# Editing a helical minibinder against a Fusobacterium PRD domain-containing protein

The starting design, a 67-residue minibinder, laid two helices against a largely helical surface of its target, a PRD domain-containing protein from Fusobacterium.

Target sequence, possibly a single domain: MKELLKDVQTRLKMSDEEFDMYLPDAEHTTKILKEEKIEFLPDFKLVFYAHMISLAKRLKEDIALDCGDDCPEDEVEREAIEVSEKIIIPLAEKYKRDLNRMEIVLAAIQLQLAMEMQKEN

Starting binder sequence: NERLERILRLLRLLIKLEDKIIKQLEEAEEESDDEDEEEVESIISALEQIEEILAEALEEMEERLEQ

Modelled complex:
């Protein structure tokens, strides 16, 4: 985990000070993944944590994403949506932002990918 | 394989959404103050790296289906 998070910090070009602000958000994410028994393949794990740290930064900076007419929530299974909500709702509350459906769906797609790939093997 | 096809569909969807997000952020960057520009640019760079990794994974899996 430390090696993966260091790679995330490098790719995001974050100082130690800025990245340290988001470490609790990564720990929260890891706690939920363990509770739900979700494991990622290495490259997808890197992508997911990079996404979640970038999401935390977007919440802090109040940068909202917009699905427009193409928000594909119904293309993702409810189980993945529910796990995404368990991770993101507390983060939105922490940063005092409204819940963003695009963020829920983006994370849910990655969670469903992980669940599908676990079953492939 | 139905599962592999679901995985490919989800990967394509994720890449499509990442590209849409990058375009939204590029438009916001053009309208932002100079001080906010660096924060938006760093987010764009992160999403571009994420999209690159996903695109490579998609190519590899599409090749498996052709076999």
């Amino acid at each position: 985990m430390k090696e993966l998070l260091k790679d995330v910090q490098t790719r995001l070009k974050m100082s130690d000070e800025e990245f340290d602000m988001y470490l609790p958000d990564a720990e929260h994410t890891t706690k939920i993944l363990k509770e739900e028994k979700i494991e990622f393949l290495p490259d997808f794990k890197l992508v997911f944590y990079a996404h979640m740290i970038s999401l935390a930064k977007r919440l802090k900076e109040d940068i909202a994403l917009d699905c427009g007419d193409d928000c594909p929530e119904d293309e993702v299974e409810r189980e993945a949506i529910e796990v995404s909500e368990k991770i993101i709702i507390p983060l939105a509350e922490k940063y005092k932002r409204d819940l963003n459906r695009m963020e829920i769906v983006l994370a849910a797609i990655q969670l469903q990918l992980a669940m599908e790939m676990q079953k492939e093997n | 394989n139905e599962r592999l096809e679901r995985i490919l569909r989800l990967l394509r969807l994720l890449i499509k959404l990442e590209d849409k997000i990058i375009k939204q952020l590029e438009e916001a960057e053009e309208e932002s103050d100079d001080e906010d520009e660096e924060e938006v640019e760093s987010i764009i760079s992160a999403l571009e790296q994420i999209e690159e990794i996903l695109a490579e994974a998609l190519e590899e899996m599409e090749e498996r289906l052709e076999q």

The binder's first helix ran a stripe of leucines and isoleucines along target Leu65, Pro72, Leu106, Ile109 and Leu113, with arginines pairing with target Glu75 and Glu116. Its second helix followed the target from Phe44 to Ile63. All structures and reported effects came from computational prediction rather than measurement. Each step edited the incumbent, the best design up to that point.

## Leu13Asn + Glu39Ser

Leu13Asn + Glu39Ser left expected affinity about unchanged. In the first helix, Asn13 kept target Pro72 but lost the leucine's packing against target Glu75 and Ile109. In the second, Ser39 gave up a salt bridge to target Lys57 but replaced repulsion from target Glu61 with a hydrogen bond, so gains may have offset losses. The starting design stayed.

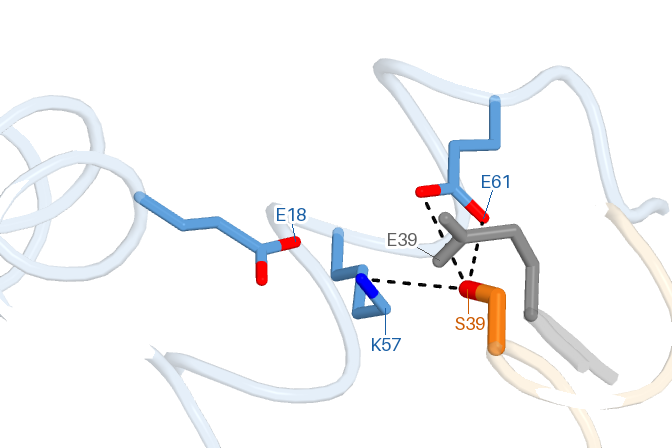
Glu39Ser near target Glu18, Lys57 and Glu61, with the old side chain gray, the new one orange and target residues blue. Throughout, dashed lines are the polar contacts of just the one model drawn; the description keeps to bonds found in a majority of the models.

## Arg6Ala + Leu54Asn

With Arg6Ala + Leu54Asn, the design was expected to be a comparable binder, and it was not kept. Ala6 lost the salt bridge to target Glu116, while Asn54 left target Phe44 and only grazed target Val47. Neither original side chain appeared essential.

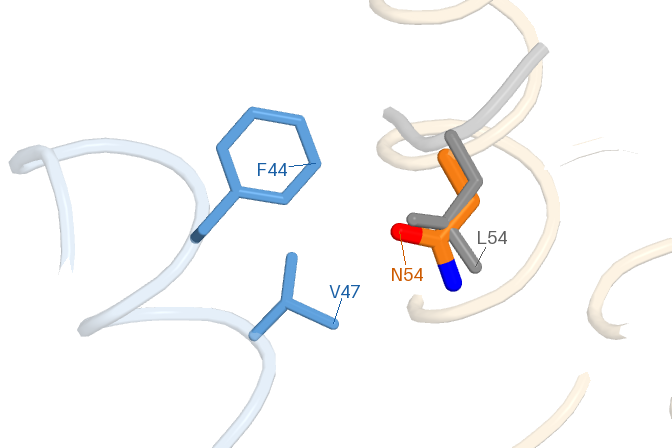
Leu54Asn beside target Phe44 and Val47.

## Glu18Thr + Ala57Leu

Glu18Thr + Ala57Leu was expected to enhance affinity, and this design became the incumbent. Leu57, late in the second helix, lay against target Asp43 as well as Phe44, whereas Thr18 lost a faint contact with target His51. The larger hydrophobic side chain plausibly buried more surface, although the edits were not tested separately.

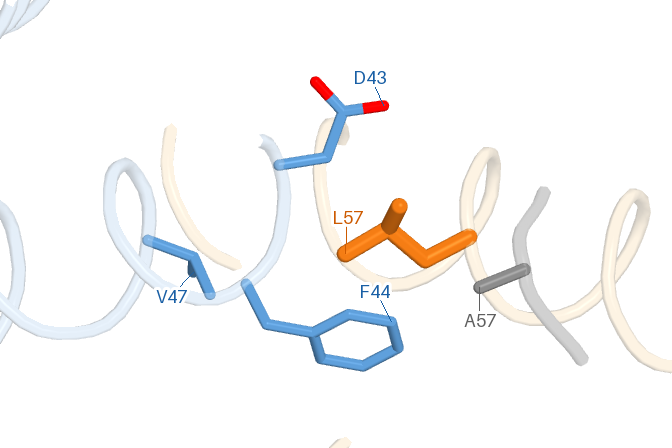
Ala57Leu with target Asp43, Phe44 and Val47.

## Leu14Ser + Glu39Ile + Val40Ile

No clear change in affinity was expected from Leu14Ser + Glu39Ile + Val40Ile, and the incumbent stood. Ser14 only brushed target Ile109 and Gln110, Ile39 lost the salt bridge to target Lys57, and Ile40 remained peripheral. New packing by binder Leu11, Leu17 and Leu25 may have compensated.

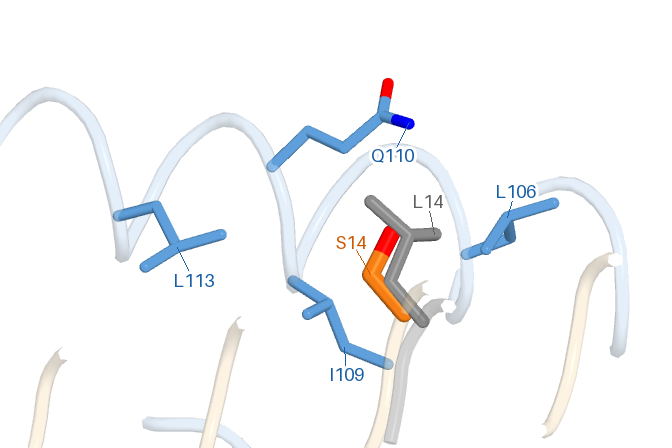
Leu14Ser among target Leu106, Ile109, Gln110 and Leu113.

## Arg3Lys + Leu17Lys + Leu54Phe

The Arg3Lys + Leu17Lys + Leu54Phe design was expected to be a far weaker binder and was discarded. Lys17 traded packing against target Leu106 for a hydrogen bond to the backbone of target Asp70. Lys3 lost the salt bridge to target Glu116, and Phe54 additionally reached target Gln110. Placing a charge in the hydrophobic stripe was one plausible cost.

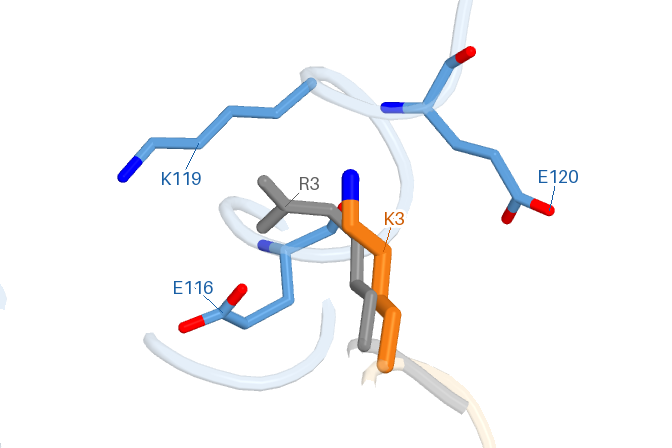
Arg3Lys alongside target Glu116, Lys119 and Glu120.

## Ile21Trp + Ala46Thr + Ile50Thr

Ile21Trp + Ala46Thr + Ile50Thr was expected to reduce affinity sharply, so the incumbent remained. Trp21, despite its bulk, lost target Met102, and Thr50 shifted from target Ala50 and His51 to Val47. Thr46 added packing against target Leu12, Ala50 and Ser54, apparently not enough to offset replacing two well-seated isoleucines.

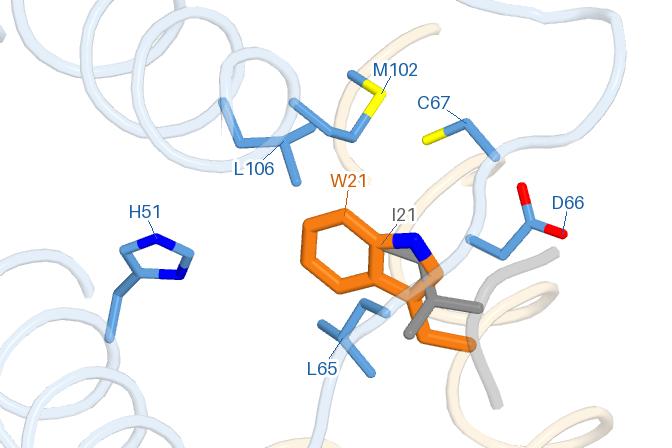
Ile21Trp amid target residues including Leu65, Met102 and Leu106.

## Leu10Val + Leu11Tyr + Leu17Ile

A much weaker binder was expected from Leu10Val + Leu11Tyr + Leu17Ile, which was dropped. The shorter Val10 held target Ile109 but no longer reached target Gln112 or Leu113. Tyr11 added target Leu113, and Ile17 kept the leucine's partners. Lost packing at binder position 10 was the most visible possible cause.

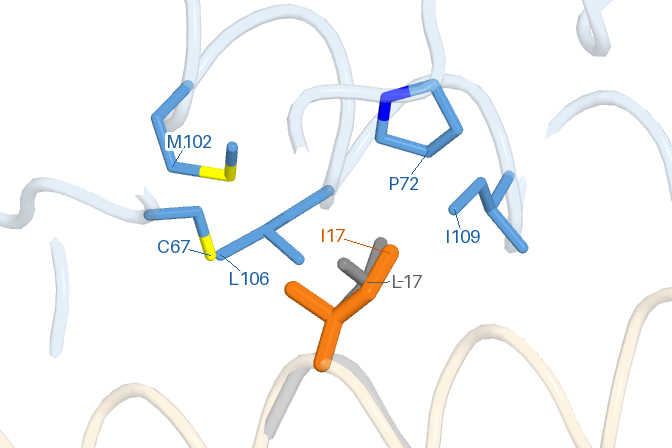
Leu17Ile near target Pro72, Met102, Leu106 and Ile109.

## Leu10Ile + Ala28Gln

Leu10Ile + Ala28Gln was expected to reduce affinity and was rejected. Ile10 lost target Ile109, binder Leu17 slipped from target Leu106 to Met102, and position 28 stayed off the interface. Isoleucine, like valine, branches next to the backbone, so the site around position 10 probably depended on leucine's shape as well as its hydrophobicity.

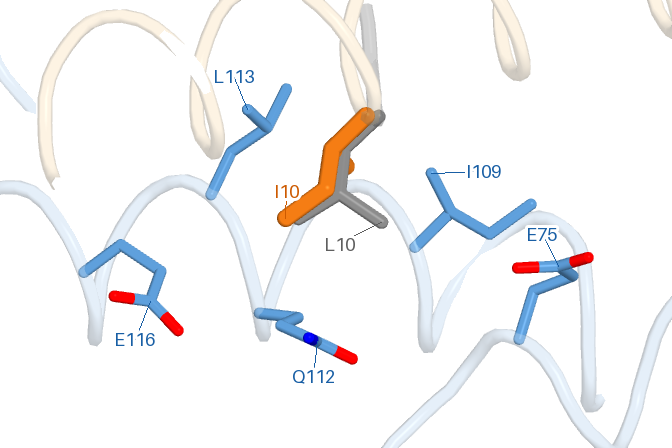
Leu10Ile with target Ile109, Gln112 and Leu113.

## Arg6Lys + Ile7Gln

Expected affinity held roughly steady with Arg6Lys + Ile7Gln, leaving the incumbent in place. Lys6 formed salt bridges with target Glu77 as well as Glu116, while binder Arg3 lost its own bridge. Gln7 still lay against target Leu113 and Met117 and gained a hydrogen bond to target Glu120, suggesting that this site could accept a polar tip.

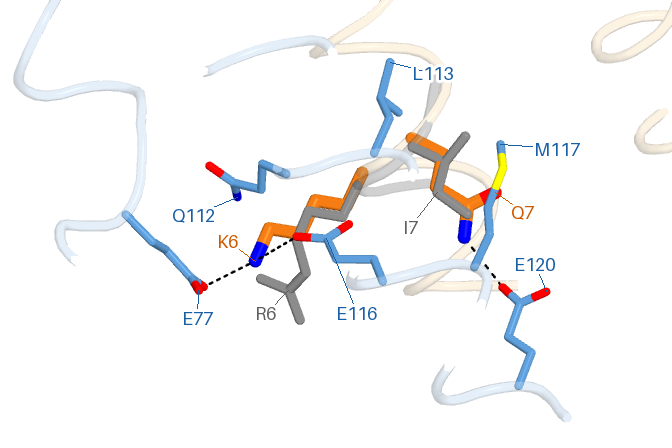
Ile7Gln and Arg6Lys among target Glu77, Leu113, Glu116, Met117 and Glu120.

## Leu17Arg + Leu47Gln + Glu60Gln

With Leu17Arg + Leu47Gln + Glu60Gln, the design was expected to be a weaker binder and was set aside. Arg17 formed a salt bridge with target Asp70, Gln47 hydrogen-bonded to target Ser54 and Arg58, and Gln60 removed a like charge near target Asp43. However, Arg17 lost target Leu106, as lysine had. Polar groups must shed water to pair up, so these gains may not have repaid the lost hydrophobic contact.

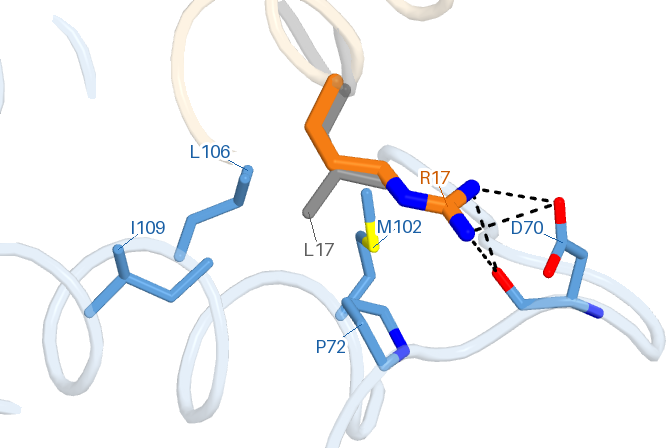
Leu17Arg beside target Asp70, Pro72, Met102 and Leu106.

## Thr18Glu + Ile43Ala + Ala46Gln

The Thr18Glu + Ile43Ala + Ala46Gln design was expected to be a stronger binder and became the incumbent. Where alanine had scarcely reached, Gln46 rested on target Leu12 and hydrogen-bonded to its backbone and to target Ser54. Ala43 kept target Arg58 but released target Lys57, and the restored Glu18 made only light contact. Glutamine's long reach and amide offered the likeliest explanation, though no variant isolated it.

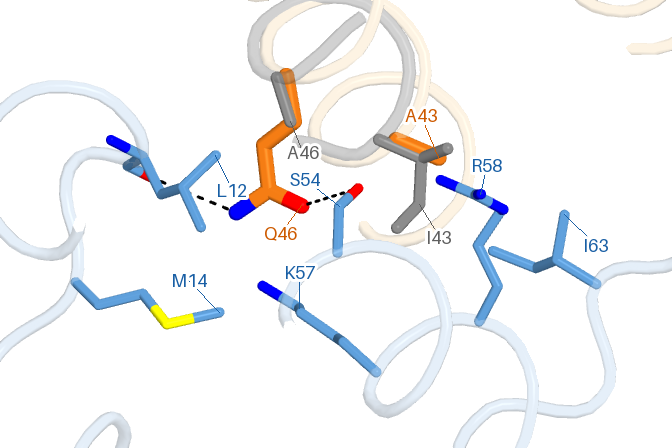
Ile43Ala and Ala46Gln with target Leu12, Ser54, Lys57 and Arg58.

## Leu47Gly + Ile50Leu + Ile53Asn

Leu47Gly + Ile50Leu + Ile53Asn was expected to reduce affinity greatly and was not carried forward. Leu50 kept target His51 but lost target Ala50. Asn53 exchanged packing against target Arg11 and Val47 for a hydrogen bond to that arginine. Gly47 made no lasting contact and may also have destabilized the second helix.

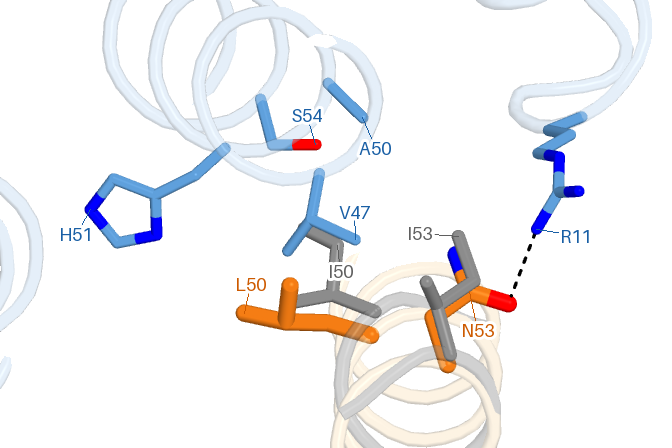
Ile50Leu and Ile53Asn near target Arg11, Val47, Ala50 and His51.

## Arg3Ala + Ile7Gln + Leu13Met

A binder of similar strength was expected from Arg3Ala + Ile7Gln + Leu13Met, and the incumbent held. Ala3 and Gln7 both lost target Glu116, while Met13 kept the leucine's partners and added target Pro72. As with Arg6Ala, an individual salt bridge near the binder's N-terminus seemed dispensable.

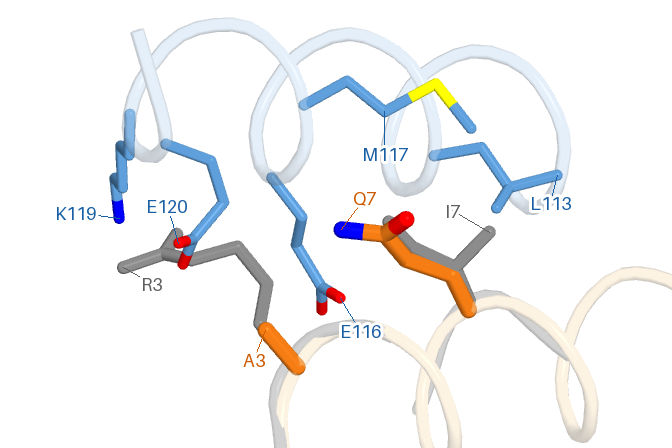
Ile7Gln and Arg3Ala alongside target Leu113, Glu116, Met117 and Glu120.

## Leu17Thr + Glu39Gln + Leu57Trp

Leu17Thr + Glu39Gln + Leu57Trp was expected to give a weaker binder and was discarded. The small Thr17 only skimmed target Pro72 and Leu106, and Trp57 kept target Asp43 but lost target Phe44. Gln39 still met target Glu61. Either leucine replacement could have explained the decline.

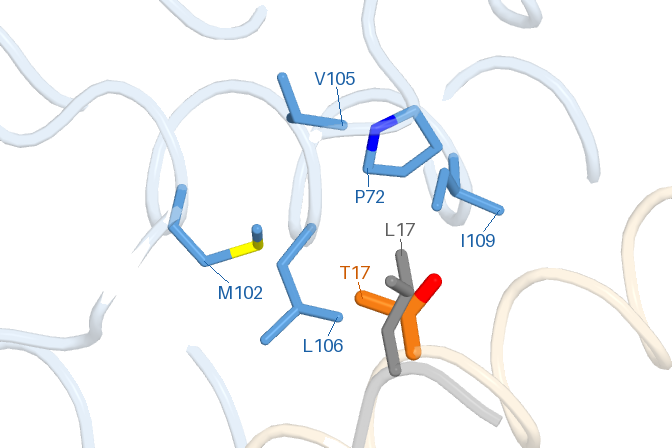
Leu17Thr among target Pro72, Met102, Val105, Leu106 and Ile109.

## Glu39Ala + Ile53Met

Glu39Ala + Ile53Met made little difference to expected affinity and was not adopted. Ala39 removed the like charge beside target Glu61. Met53 preserved packing against target Arg11 and Val47 and added target Leu46, suggesting that another hydrophobic side chain could serve here.

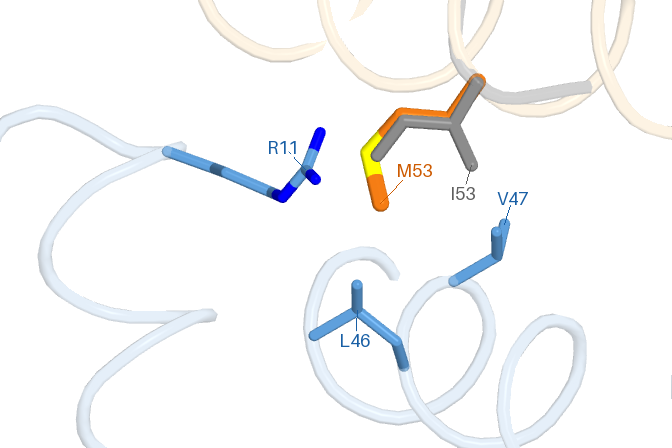
Ile53Met with target Arg11, Leu46 and Val47.

## Ile7Leu + Glu39Lys + Ile50Val

With Ile7Leu + Glu39Lys + Ile50Val, expected affinity stayed near that of the incumbent, which was retained. Leu7 kept the same partners, and Lys39 touched target Glu61 without forming a salt bridge. Unlike threonine or leucine, Val50 held both target Ala50 and His51, consistent with a preference for a nonpolar, β-branched side chain.

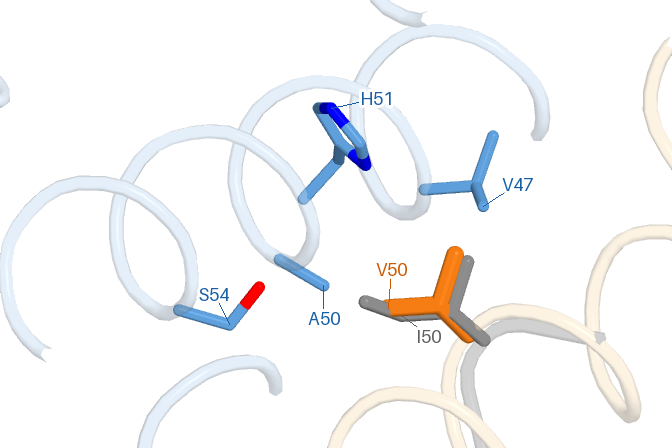
Ile50Val beside target Val47, Ala50, His51 and Ser54.

## Ile7Val + Arg9Lys + Gln24Thr

Ile7Val + Arg9Lys + Gln24Thr was expected to leave affinity much the same and did not displace the incumbent. Val7 lost target Glu116 but kept target Leu113 and Met117. Lys9 gave up the salt bridge to target Glu75, while Thr24 settled against target Asp66, perhaps balancing these losses.

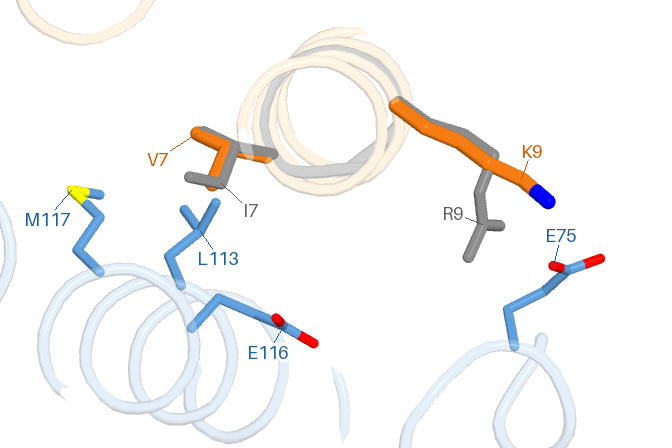
Ile7Val and Arg9Lys near target Glu75, Leu113, Glu116 and Met117.

## Final design: Ile43Ala + Ala46Gln + Ala57Leu

The best design carried Ile43Ala + Ala46Gln + Ala57Leu, all in the second helix, with position 18 back at glutamate. It was expected to be a far stronger binder than the starting design, and its interface was predicted with confidence.

Final binder sequence: NERLERILRLLRLLIKLEDKIIKQLEEAEEESDDEDEEEVESAISQLEQIEEILAELLEEMEERLEQ

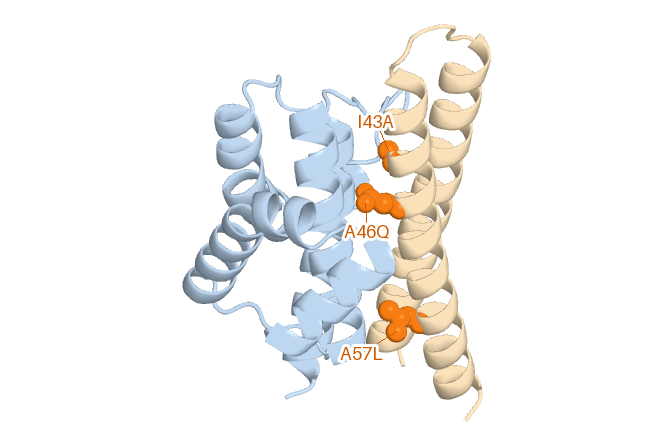
The final complex, with the target pale blue, the binder pale orange and side chains that differ from the start as orange spheres.

On the binder's first helix, the predictions favored closely fitted aliphatic side chains: Leu10 against target Ile109, Gln112 and Leu113; Leu17 against target Pro72 and Leu106; and Ile21 against target Leu65, Met102 and Leu106. On the second, they favored a hydrogen-bonding Gln46 at target Leu12 and Ser54, accompanied by binder Ala43; isoleucine or valine at position 50; isoleucine or methionine at 53; and Leu57 over target Phe44. Binder positions 6, 7, 13 and 39 tolerated varied replacements.

Because edits came in groups, these preferences remained inferences. The predictions argued against β-branching at binder position 10, replacing Leu17 even to gain a salt bridge, tryptophan at 21 or 57, and threonine or leucine at 50. They also disfavored stripping the second helix of packing with glycine at 47 and asparagine at 53.